# Fitting a helical minibinder to a flavin reductase

How does a pair of helices grip a surface made of small side chains? That was the problem posed by this site on a flavin reductase family protein from Streptomyces. Its strands and loops offered valine, alanine and proline, mixed with serine, threonine and exposed backbone, so a binder had to cover nonpolar patches while accommodating the polar groups between them.

The target sequence: MLRAAFRRHPAGVAVVTARGGRLAGFTATSLTSVSAEPPLVSFGVGAASGSWAVIAETEHVGVHLLGEHQRELADTFARSGVDRFAPPTRWREGPEGVPLLESVPVWLVCRVVARVPAGDHRVVVAEVVAGDPAGPGRPLVHHDGRYNALRD

The starting binder, a minibinder of 77 residues: MSKREQREQLEAQLLALLQQLHALQQGKAAFAAEHEHRGGDGRKRERPVLRTYRREMRALKRQIARVLRQMAELERQ

Every structure and binding outcome here came from computation, not measurement.

At the start, the binder's first helix laid E11 and L14 against target V116, L15 against A118, L18 against V34 and V125, and L21 against T32 and V34. Binder H22 hydrogen-bonded to target T32, and binder Q25 to the target backbone at P10, L31 and S33. From the second helix, K61 and I64 met target V34. Each mutant was made from, and compared with, the best design so far, which we will call the baseline.

## 1. E36->Y and L68->I

For this binder, E36->Y with L68->I was predicted to hinder binding. In the binder's loop, E36 had grazed target R151, whereas tyrosine found no lasting partner. On the second helix, I68 settled against target V113 and V125, but the pose shifted, pulling binder E11 from target V116 and binder H22 from target S30 and T32. Those losses may have outweighed the local gain, and neither substitution was kept.

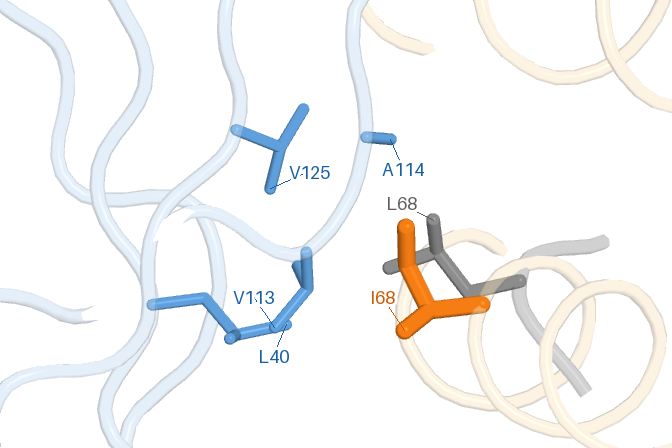
L68->I near target L40, V113, A114 and V125, with the old side chain gray, the new one orange and target residues blue. Dashes in these pictures mark polar contacts in a single prediction; only those that persist from model to model count as bonds in the text.

## 2. A29->I and A33->I

In silico, A29->I with A33->I raised affinity for the target. On the first helix, A29 had rested on target P10 and A33 had made no stable contact. Both isoleucines reached target V141, and I33 also met H143, although binder Q25 lost its hydrogen bond to target P10. The longer nonpolar side chains probably covered surface that alanine could not reach. The pair shared the credit and entered the baseline.

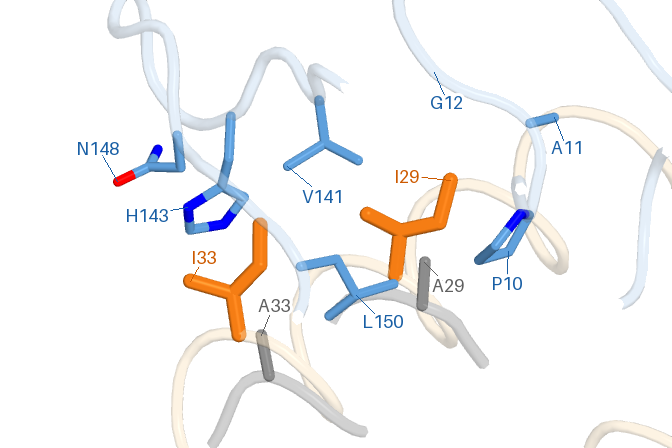
A29->I and A33->I near target P10, A11, V141 and H143.

## 3. Q26->S and K61->L

Relative to the baseline, Q26->S with K61->L was likely to be severely detrimental to binding. Binder Q26 had only brushed target A11, T29 and H142, while K61 had leaned on target V34. The mutant could not be placed reliably on the target, so contacts could not tell us which substitution was responsible. Both were dropped.

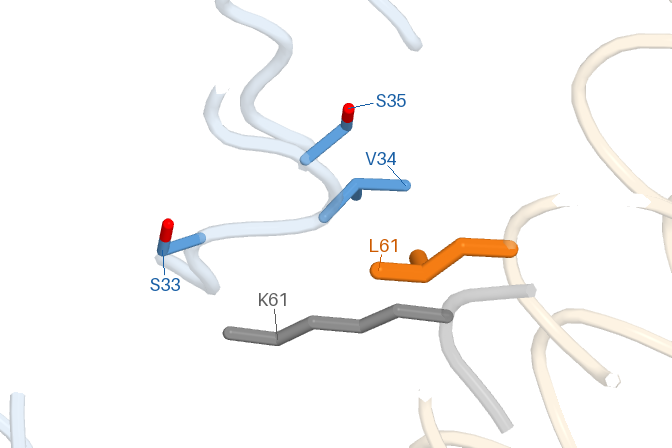
K61->L near target S33, V34 and S35.

## 4. R38->N

Compared with the baseline, the binder carrying R38->N showed essentially no change in predicted affinity. This loop arginine had no steady partner, and asparagine merely skimmed target R151. The position apparently contributed little, and R38 stayed.

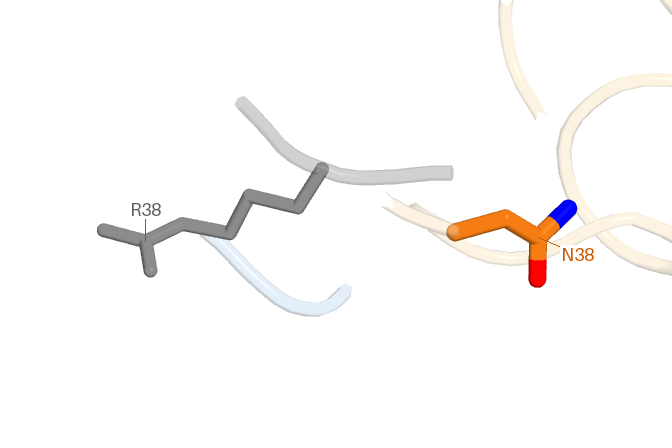
R38->N, with the old binder laid onto the new pose and no target residue close enough to be drawn.

## 5. L15->Q

L15->Q was computed to be binding-neutral. Glutamine lay against target A118 as leucine had, suggesting that this first-helix position did not require a purely nonpolar side chain. The baseline was unchanged.

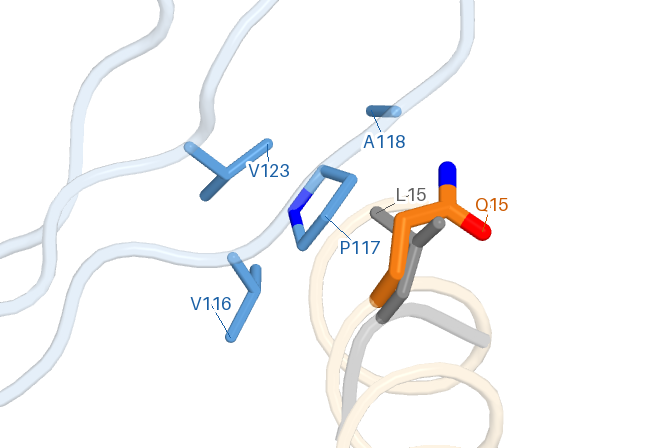
L15->Q near target V116, P117, A118 and V123.

## 6. Q25->N and A59->V

In silico, Q25->N with A59->V left affinity about where it was. One methylene shorter than glutamine, N25 still touched target T32 but gave up the backbone hydrogen bonds to L31 and S33. Binder position 59 made no steady contact either way. Those bonds seemed dispensable, perhaps because they only replaced bonds to water. The pair was not retained.

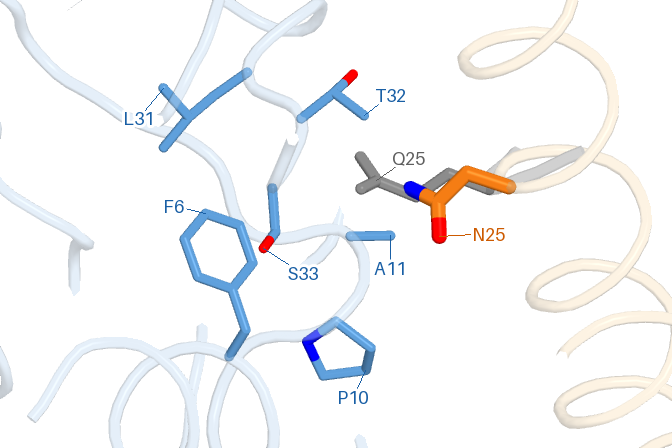
Q25->N near target P10, L31, T32 and S33.

## 7. A65->L

A65->L was likely beneficial for binding, relative to the baseline. Alanine had made no stable contact from the second helix, but leucine reached target S35 and P38, while binder L18 let go of target V34. Here a single substitution earned the gain, plausibly by burying leucine against the proline ring. L65 joined the baseline.

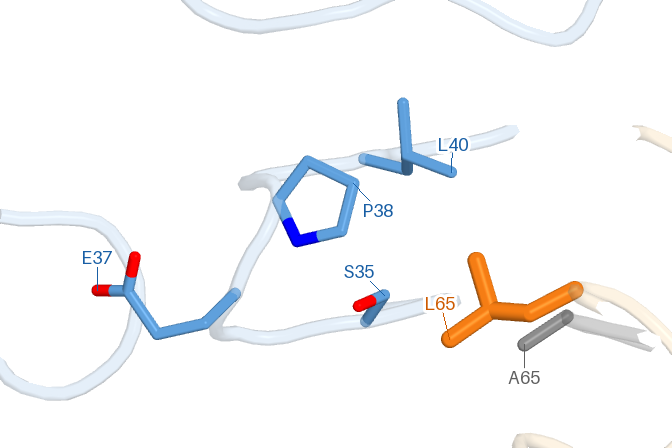
A65->L near target S35, E37, P38 and L40.

## 8. E11->L, L15->A and L65->K

The binder carrying E11->L, L15->A and L65->K showed about the same predicted affinity as the baseline. L11 kept the contact with target V116. A15 withdrew from target A118 and V123, only brushing V116 and P117, and binder L18 took up V123. K65 held target S35 but lost P38. Gains and losses may have cancelled, and none of the substitutions was kept.

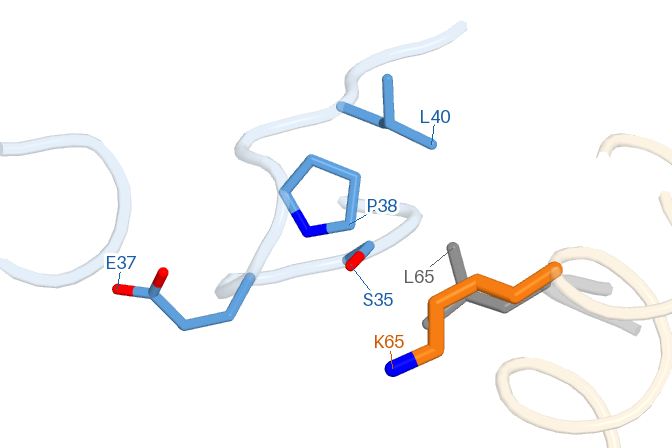
L65->K near target S35, E37, P38 and L40.

## 9. I29->L and E36->H

For this binder, I29->L with E36->H was modelled as binding-neutral. In the current baseline I29 lay against target P10 and A11, and leucine did likewise. H36 forfeited the salt bridge that E36 now made with target R151. Elsewhere, binder L18 regained target V34 and binder I33 lost target H143. The salt bridge thus looked nonessential, and the baseline stood.

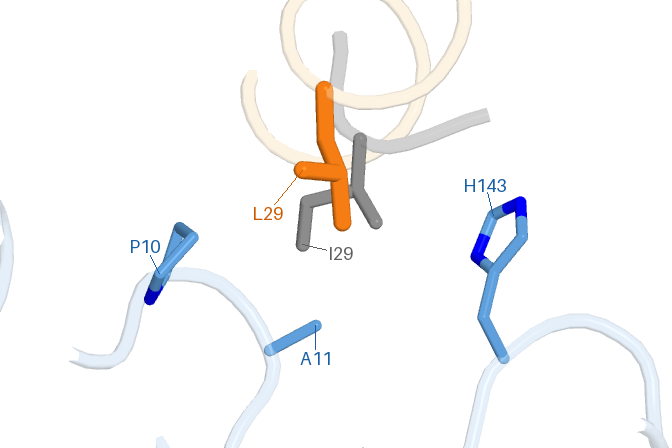
I29->L near target P10, A11 and H143.

## 10. E11->D, L15->V and L18->M

In silico, E11->D, L15->V and L18->M together lowered affinity. D11 still met target V116, and V15 kept target A118 but lost V123. In the middle of the interface, M18 exchanged target V125 for V34 and S42. Binder H22 and Q25 lost hydrogen bonds to target T32 and S33 respectively, and binder R43 came near the like charge of target R151. New contacts from binder K61 and L68 apparently did not compensate, and the mutant was set aside.

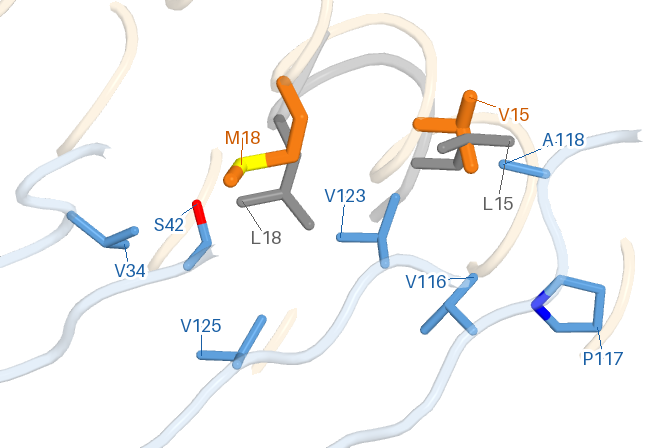
L18->M and L15->V near target V34, S42, A118, V123 and V125.

## 11. Q26->R

Q26->R was likely neutral for binding. Glutamine had no persistent contact in this baseline, and arginine only grazed target T29, presumably too lightly to matter. Q26 remained.

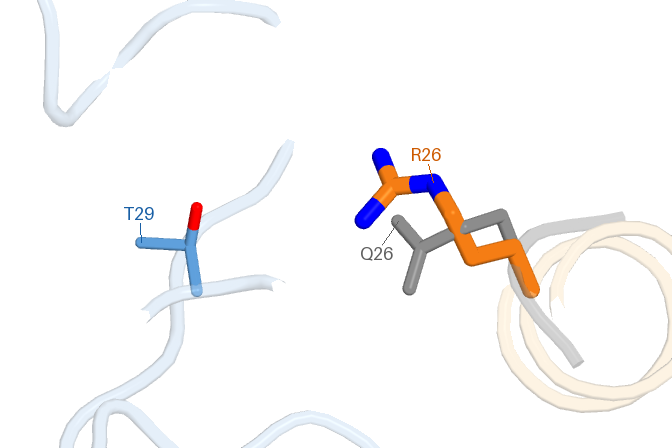
Q26->R near target T29.

## 12. E11->R, A30->E and L65->I

In comparison to the baseline, the binder carrying E11->R, A30->E and L65->I showed a predicted loss of affinity. R11 loosened the contact with target V116, merely skimming it, R115 and P117. E30 pressed against target H143, which alanine had brushed, and I65 preserved the contacts with target S35 and P38. Placing arginine near arginine may have hurt, but no substitution was isolated, and all were discarded.

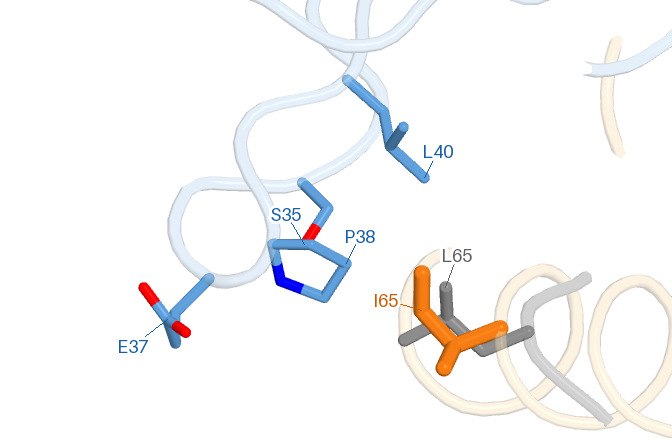
L65->I near target S35, E37, P38 and L40.

## 13. L15->Y and H22->L

L15->Y with H22->L was expected to be binding-neutral. Tyrosine covered target A118 and V123 as leucine had. L22 stayed against target S30 but could not hydrogen-bond to T32. Binder Q25, I33 and K61 gained contacts while L18 and I29 lost some, so the changes may have balanced. Neither substitution was carried forward.

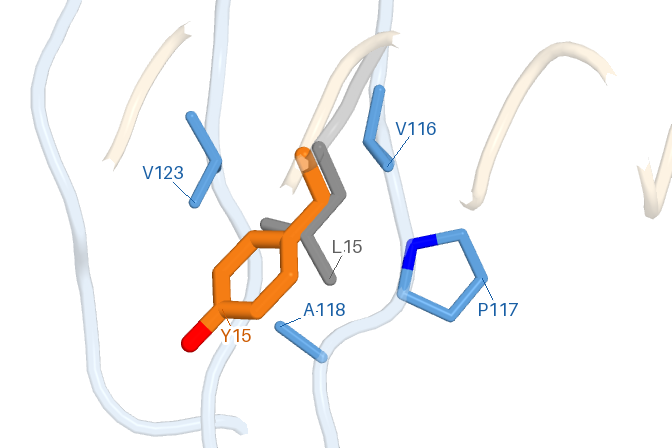
L15->Y near target V116, P117, A118 and V123.

## 14. L18->F and E36->L

In silico, L18->F with E36->L reduced affinity. Phenylalanine extended from target V125 to V34, S42 and V123, while L36 replaced the salt bridge to target R151 with a glancing touch. Binder H22 lost its bond to target T32, Q25 switched its bond from target S33 to T32, K61 gained S33, and I29 left target P10. The ring may have disturbed the helix's seating despite touching more surface. The baseline was retained.

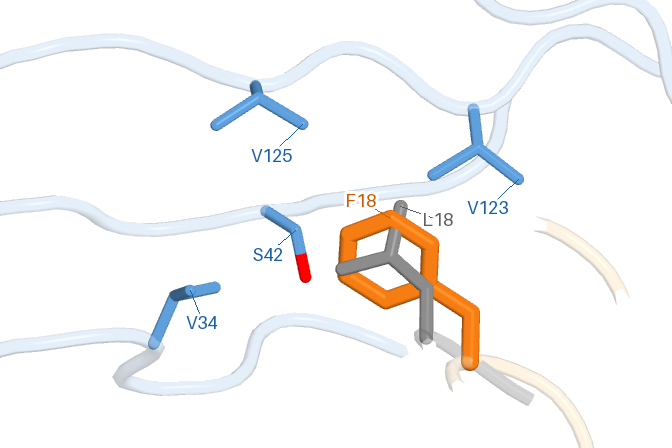
L18->F near target V34, S42, V123 and V125.

## 15. L15->M, L18->W and A30->Q

Relative to the baseline, L15->M, L18->W and A30->Q together were likely to be strongly detrimental. M15 kept only target A118, and Q30 leaned on target H143. W18 left target V125 for S30, F43 and V123 and hydrogen-bonded to S42, while the bonds from binder H22 and Q25 rearranged as in the previous mutant. Every replacement of L18 had now accompanied a predicted loss, suggesting a space suited to leucine, although none was tested alone. This mutant was also dropped.

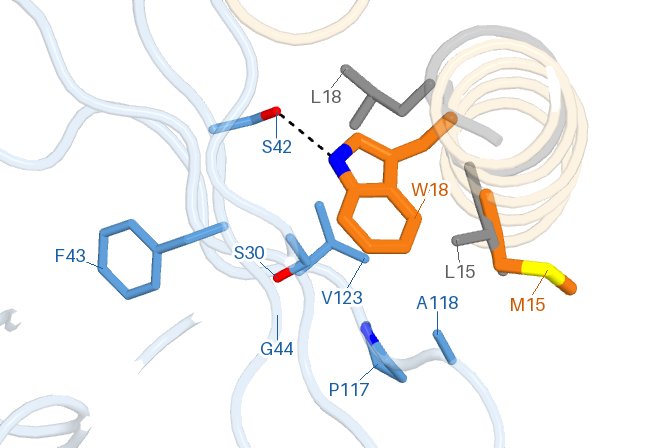
L18->W and L15->M near target S30, S42, F43, A118 and V123.

## 16. L15->A, A23->G and Q25->N

The binder carrying L15->A, A23->G and Q25->N showed a gain in predicted affinity over the baseline. A15 only skimmed target V116, P117 and A118, leaving V123 to binder L18. Position 23 made no steady contact before or after, and N25 touched target T32 without glutamine's backbone bonds. Binder H22 lost its bond to target T32 and I29 left target P10, but loop residues E36 and H37 engaged target R151, E36 through a backbone hydrogen bond.

L15->A and Q25->N had each appeared in a neutral mutant, so the combination, or the glycine, may have let the binder settle differently. The contacts did not decide the matter. All were kept.

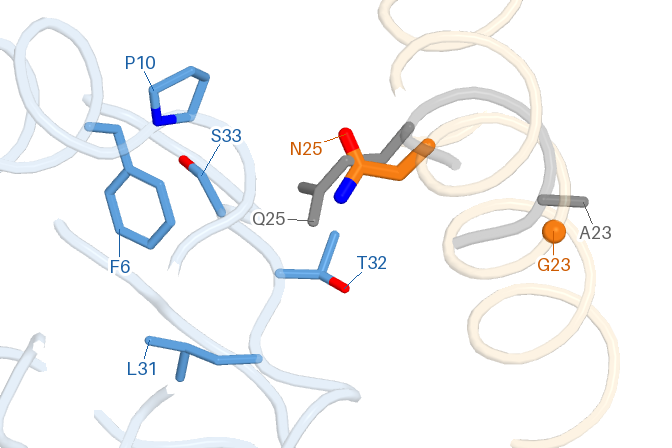
Q25->N and A23->G near target F6, P10, L31, T32 and S33.

## The resulting design

Mutant 16 was the best overall, carrying L15->A, A23->G, Q25->N, A29->I, A33->I and A65->L. It was predicted to bind far better than the starting design, with a confidently modelled interface.

Its sequence: MSKREQREQLEAQLAALLQQLHGLNQGKIAFAIEHEHRGGDGRKRERPVLRTYRREMRALKRQILRVLRQMAELERQ

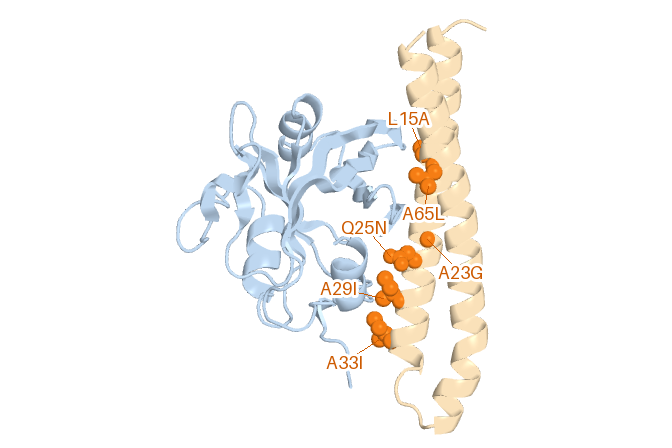
The whole final complex, with the target pale blue, the binder pale orange and side chains that differ from the start shown as orange spheres.

## What this target wants

The predictions favored a mostly nonpolar footprint of moderately sized side chains. Along the first helix, binder E11 and L14 covered target V116, L18 covered V123 and V125, and L21 covered T32 and V34. The footprint was best extended with isoleucines at binder 29 and 33, toward target A11, V141 and H143, and with leucine at binder 65, against target S35 and P38. Binder K61 and I64 flanked target V34, with K61 also bonding to the backbone of S33, and binder E36 and H37 met target R151.

Binder position 15 accepted small, polar and aromatic residues, and the hydrogen bonds from 22 and 25 appeared optional. The predictions argued against methionine or aromatics at binder 18 and against combining Q26->S with K61->L. More tentatively, they disfavored arginine at 11, glutamate or glutamine at 30, and tyrosine or leucine at 36, all seen only alongside other substitutions. Above all, they favored filling unused space at the edges while keeping leucine at the centre.